# Reshaping a nanobody's interface with a SPOR domain protein

The target is a SPOR domain-containing protein from Rhodobacterales: PQTSSLDRPYIQIGIFSVEANANRTAQMMRDADLSPIVHEQSSSGRTFWRVVIGPAQTSAERNRMRETVRGLGFTDAYFVTN

The starting binder is a nanobody: QVQLVESGGGVVQAGGSLRLSCAASGSIYSIMIMAWYRQAPGNVRRLVAAIFSKGIIANYEDSVRGRFTISRDNAENTVSLQMNSLKPEDTAIYYCNVEYRLSGDAPGPSSWGQGTQVTVSS

Residues are numbered sequentially along each chain, without an antibody numbering scheme. The site on the target includes a strand and loop from I13 to V18, a helix face running from A20 to A32, and a stretch from L72 to Y78. The binder meets it with all three CDR loops and some framework residues. All structures and effects described here come from modelling, and none has been checked by experiment.

## Around the target's S17 and N21

The first trial, M32R+E99D, gives a variant predicted to associate about as readily as the starting design, which stays in place. In CDR1, M32 only grazes target I15, whereas arginine rests against F16. In CDR3, E99 hydrogen-bonds to the target's S17 and N21 and to the backbone of S17 and V18. The shorter aspartate keeps these bonds, though it packs less widely, which suggests that the carboxylate matters more than its reach.

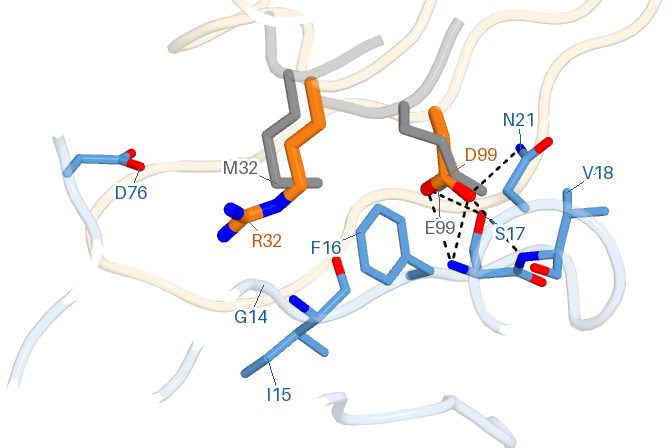
E99D and M32R beside target I15, F16, S17 and N21, with old side chains in gray, new ones in orange and target residues in blue. In every panel, a dashed line is a polar contact in that particular model; the text follows the consensus of the predictions, so the two can differ.

For N97L+P107F, both in CDR3, the predicted effect on affinity is strongly detrimental. Binder N97 donates or accepts a hydrogen bond with target N21, which a leucine side chain cannot do. P107 lies against target I15 and F48, where phenylalanine may be too bulky. The variant cannot be placed reliably on the target, so both explanations are inferences.

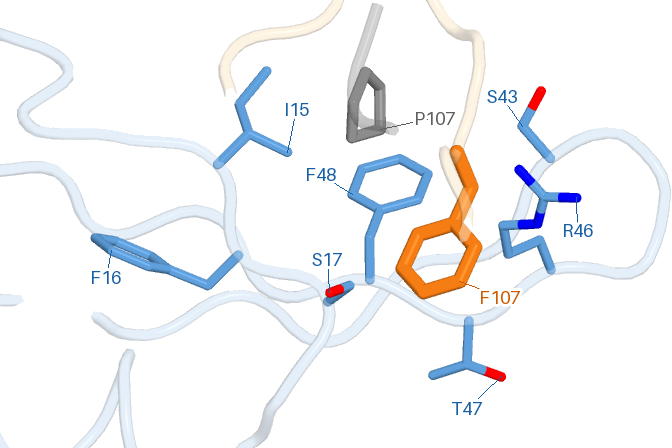
P107F laid onto the earlier design's pose, near target I15, R46 and F48.

It would seem that S53N+I57H+N97D leaves predicted affinity lower. In CDR2, S53 hydrogen-bonds to the backbone of target G73, and I57 touches target M28 and L72. The substitutions lengthen the first, make the second more polar, and put a charge at position 97, beside target N21. No dependable complex emerges to show which matters.

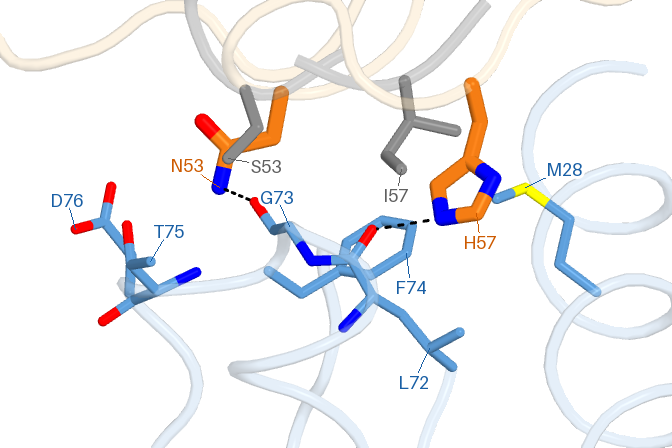
S53N and I57H near target M28, L72 and G73.

The I57L+E99H variant is expected to associate far less readily than the best design so far. Leucine keeps position 57 hydrophobic, but histidine cannot reproduce the way a carboxylate accepts hydrogen bonds around target S17. That makes E99H the likelier cause, although it is not tried alone and the modelled placement is uncertain.

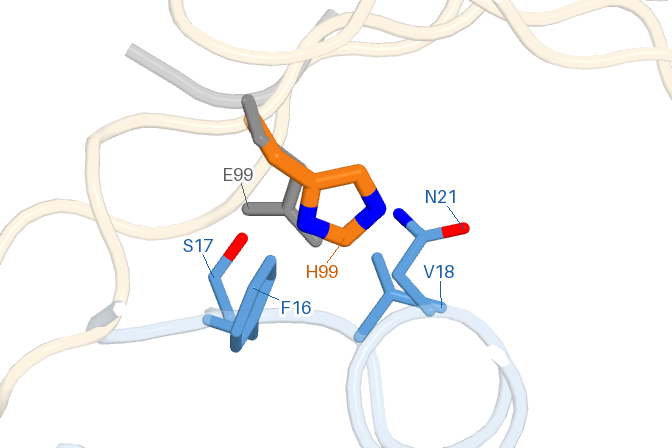
E99H laid onto the earlier design's pose, beside target F16, S17, V18 and N21.

## CDR2 and the neighboring loops

The computed effect of S53P+I57R on affinity is beneficial, and this pair is carried forward. Proline gives up serine's hydrogen bond to target G73 but sits against both G73 and F74, and it may stiffen CDR2. Arginine keeps isoleucine's contact with target M28 while losing L72. Elsewhere, binder S30 gains a hydrogen bond to target D76, and binder F52 shifts from target F74 toward R24. The gain cannot be assigned to either substitution alone.

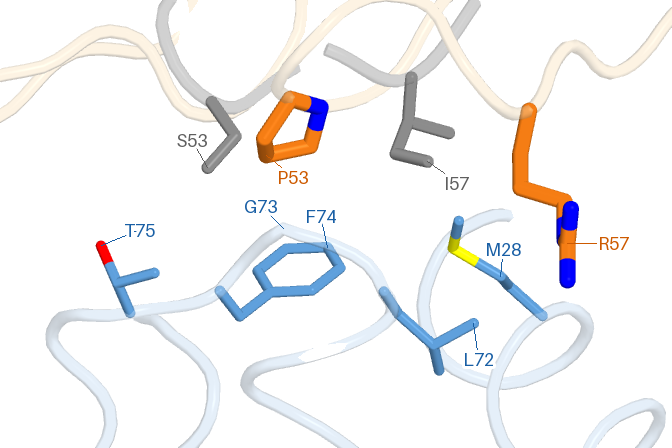
S53P and I57R with target M28, L72, G73 and F74.

R57E+N97M+E99W appears to leave predicted affinity much lower, with no trustworthy arrangement of the complex. It reverses the charge beside target M28 and replaces both CDR3 side chains that hydrogen-bond to target N21 with largely nonpolar ones. Burying the target's polar groups without partners would plausibly be costly.

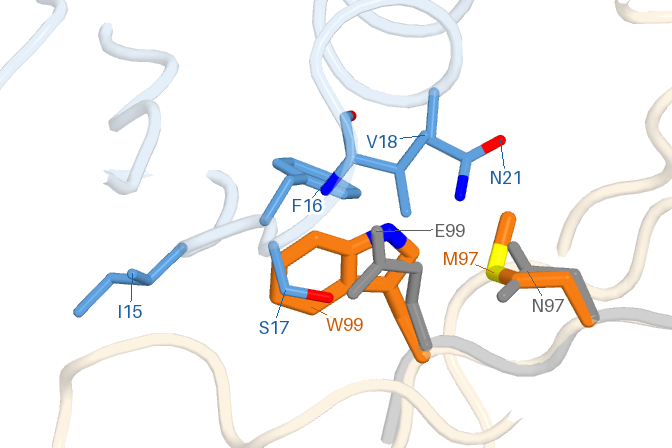
E99W and N97M laid onto the earlier design's pose, near target F16, S17 and N21.

G104P is modelled to associate about as readily as the best design so far and is not kept. This CDR3 glycine has no persistent contact with the target, and proline only brushes target D76. The loop seems to tolerate a more rigid residue here without profiting from it.

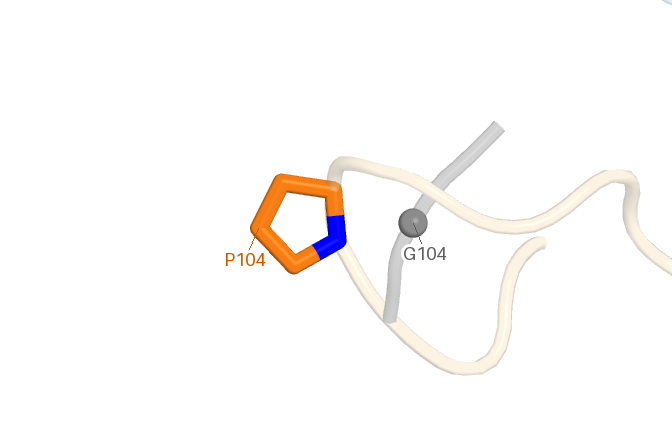
G104P, with the old binder laid onto the new pose and no target residue near enough to draw.

For Y29D+I33A+K54N, the expected effect on affinity is severely detrimental. Binder Y29 lies at the edge of target D76, so aspartate could bring like charges together. Alanine removes most of the CDR1 side chain that covers target F16 and N21, and asparagine replaces a lysine lying against target G73. Without a reliable model of the complex, these possible costs cannot be separated.

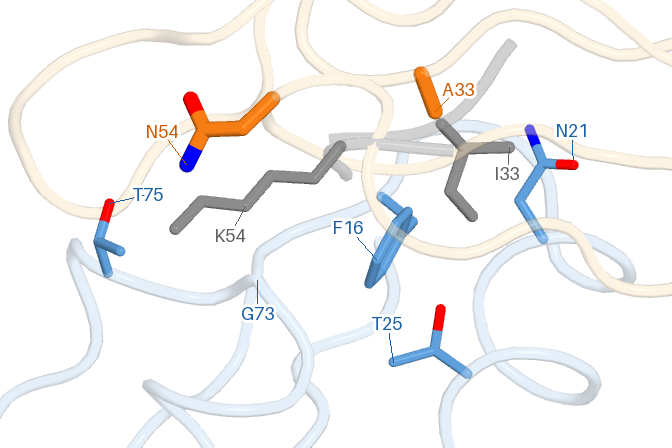
I33A and K54N near target F16, N21 and G73.

I56S seems to leave computed affinity lower, although neither side chain at this CDR2 position makes lasting contact with the target. Binder S30 loses its bond to target D76 and E99 packs less against S17, while K54 reaches target L72 and R101 forms a salt bridge with D76. These mixed changes do not explain the result, but isoleucine may help support the loop's shape.

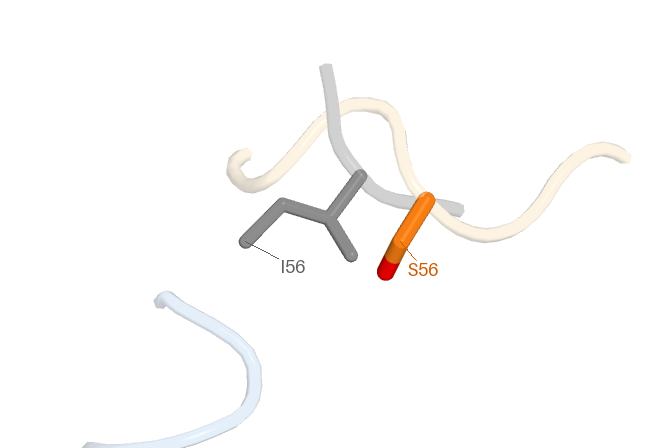
I56S, with no target residue close enough to be shown.

The F52L variant is predicted to associate far more readily and becomes the best design so far. In CDR2, phenylalanine lies along target R24, T25 and M28. Leucine instead nestles among M28, M29, L72 and F74, an entirely hydrophobic group. Binder K54 also gains contact with target L72, including a backbone-to-backbone hydrogen bond. This lone substitution accounts for the gain, probably because a smaller, branched side chain fits where the flat ring does not and lets the loop settle closer.

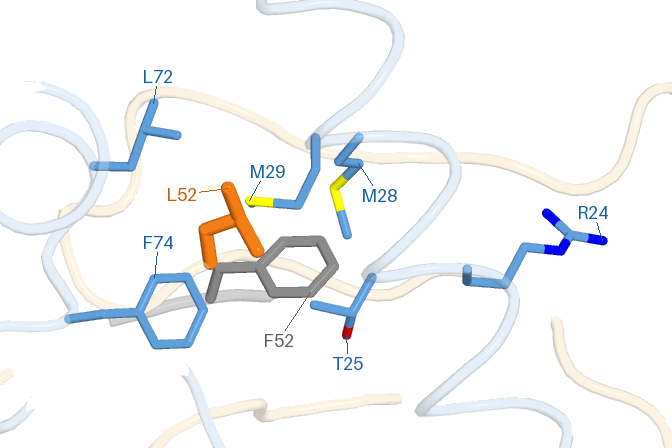
F52L among target R24, T25, M28, M29, L72 and F74.

## CDR3 along the target's strands

The modelled effect of P53S+E99L on affinity is heavily detrimental, and the binder's position becomes uncertain. Serine undoes the proline beside target G73 and F74, while leucine removes the carboxylate that bonds to target S17, V18 and N21. Serine was compatible with the starting complex, so suspicion falls mainly on E99L.

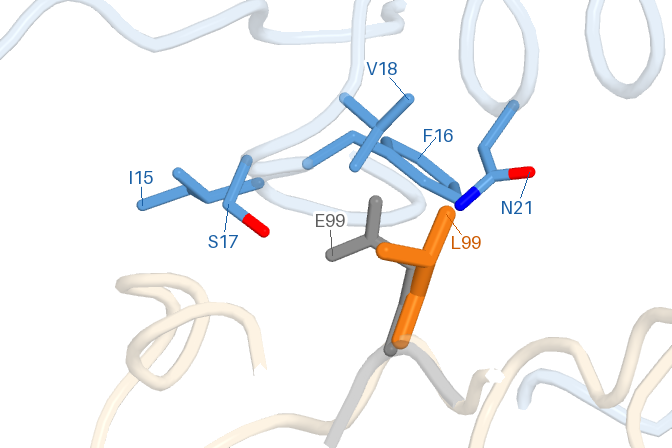
E99L laid onto the earlier design's pose, near target F16, S17, V18 and N21.

It would seem that D105R+S110Q leaves predicted affinity higher, and both CDR3 substitutions are retained. Arginine, like aspartate, rests against target Y78, and its positive charge may better suit an aromatic ring with target D76 nearby. Serine 110 hydrogen-bonds to target S17, partly through its own backbone. The longer glutamine bonds to the backbone of S17 and also reaches target V18. Either change could supply the benefit.

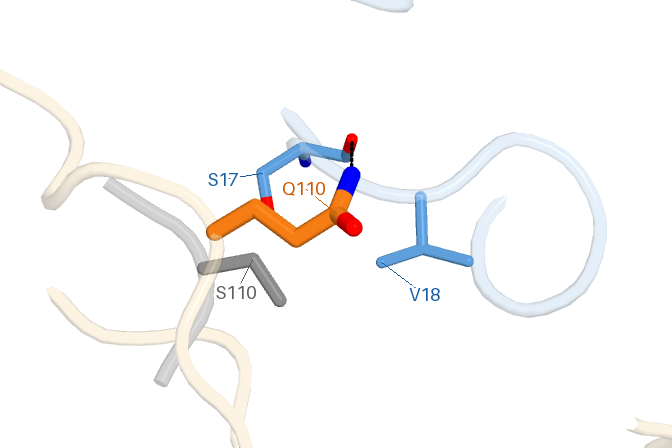
S110Q beside target S17 and V18.

The M32S+P107V variant is expected to associate much less readily than the best design so far. Binder M32 now touches target G14, a contact that serine cannot keep. Valine preserves proline's contact with target I15 and adds S17 and F48, but binder Q110 loses its bond to the S17 backbone. Wider contact at one position need not help, and here proline may be holding CDR3 in a useful shape.

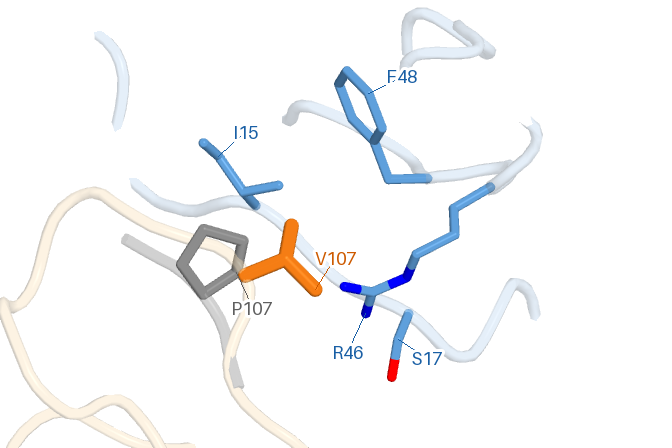
P107V with target I15, S17, R46 and F48.

## CDR2 and the target's helix face

For A50G+R57I+R105L, the computed effect on affinity is sharply detrimental. Glycine loses alanine's faint contact with target M28. Isoleucine 57 keeps target L72 but misses A32, which arginine reaches in the best design so far. Leucine 105 only skims target I15 and Y78, where arginine sits firmly against Y78. Each replacement is shorter, so lost reach is a plausible common cause.

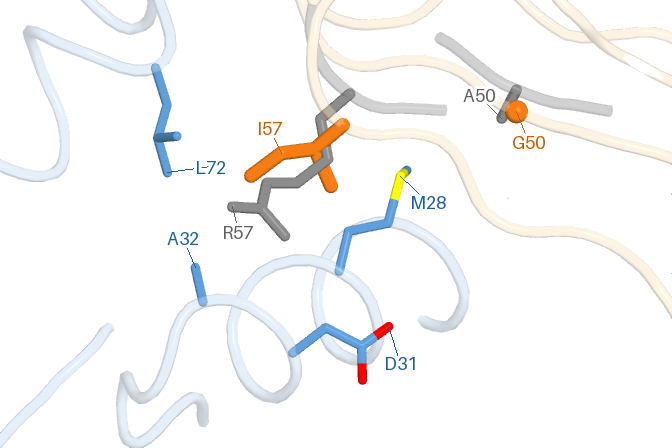
R57I and A50G near target M28, A32 and L72.

P53I+R57T+R101A appears to leave modelled affinity far lower. Isoleucine loses proline's contacts with target G73 and F74, and threonine touches target M28 in place of A32 and L72. In CDR3, alanine removes R101's salt bridge with target D76 and its hydrogen bond to the backbone of target I13. Binder L52, K54 and R105 lose contacts too, suggesting that this whole side of the interface loosens.

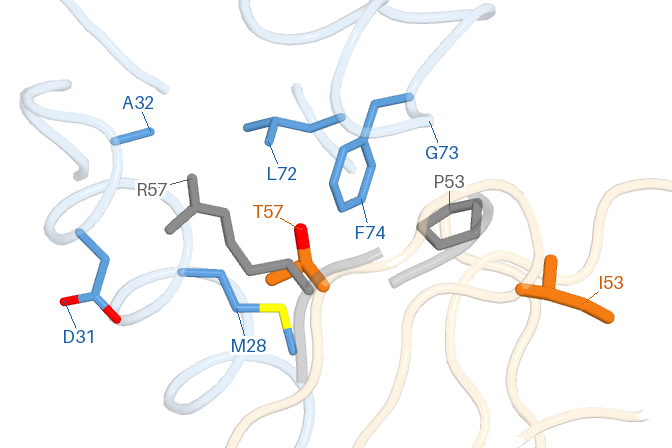
R57T and P53I near target M28, A32, L72, G73 and F74.

The L52Y+R57G+E99R variant is predicted to associate far less readily, and no convincing complex is obtained. Tyrosine returns a ring, now with a hydroxyl, to the hydrophobic patch around target M28 and F74. Glycine removes the side chain that reaches target A32 and L72. Arginine at position 99 presents hydrogen-bond donors where the target has been engaging an acceptor. Any of these could contribute.

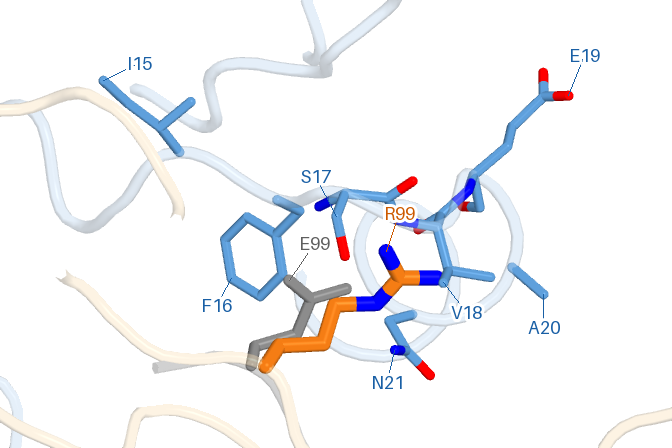
E99R laid onto the earlier design's pose, near target F16, S17, V18 and N21.

The expected effect of I33V+A50L+K54A on affinity is beneficial, and all three are kept. Valine retains isoleucine's contact with target F16 and adds F74. Leucine 50 lies against target N21, whereas alanine only grazes M28. Alanine 54 gives up lysine's contact with target G73 but stays against L72, with a backbone-to-backbone hydrogen bond that needs no long side chain. Some contacts fade, including binder L52's with target M29 and R57's with A32. The substitutions may work by redistributing bulk, but none is isolated.

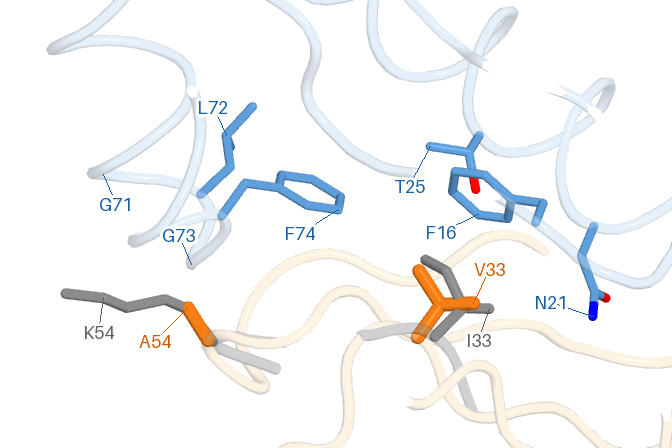
K54A and I33V with target F16, N21, L72, G73 and F74.

## What this target wants from a binder

The best design overall carries I33V+A50L+F52L+S53P+K54A+I57R+D105R+S110Q. Its interface is modelled with confidence, and it is predicted to bind far more strongly than the starting design.

Its sequence is: QVQLVESGGGVVQAGGSLRLSCAASGSIYSIMVMAWYRQAPGNVRRLVALILPAGIRANYEDSVRGRFTISRDNAENTVSLQMNSLKPEDTAIYYCNVEYRLSGRAPGPQSWGQGTQVTVSS

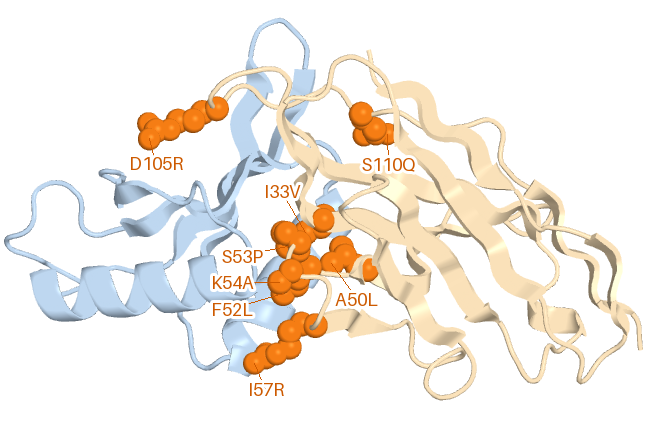
The whole final complex, with the target in pale blue, the binder in pale orange and the side chains that differ from the start as orange spheres.

The predictions favor a compact hydrophobic surface facing target M28, L72 and F74. Leucine at binder position 52 has the clearest support, since it is the only retained substitution tried alone. Around it, V33, L50, P53 and A54 supply close packing, with the backbone of A54 bonded to target L72. Arginine at 57 belongs to the favored set, though its own contribution is unresolved.

At target S17, V18 and N21, the predictions favor polar partners: a carboxylate at binder position 99, with N97 and framework Y37 bonding to N21, and Q110 bonding to the S17 backbone. The best design also pairs binder R101 with target D76, R105 with Y78, N59 with R24, and P107 with I15.

The models argue against an aromatic ring at position 52 and against serine in place of I56, despite that residue's lack of direct contact. Designs that lose the carboxylate at 99, replace N97 or P107, or cut position 33 down to alanine also fare poorly, although each of those changes comes with other substitutions.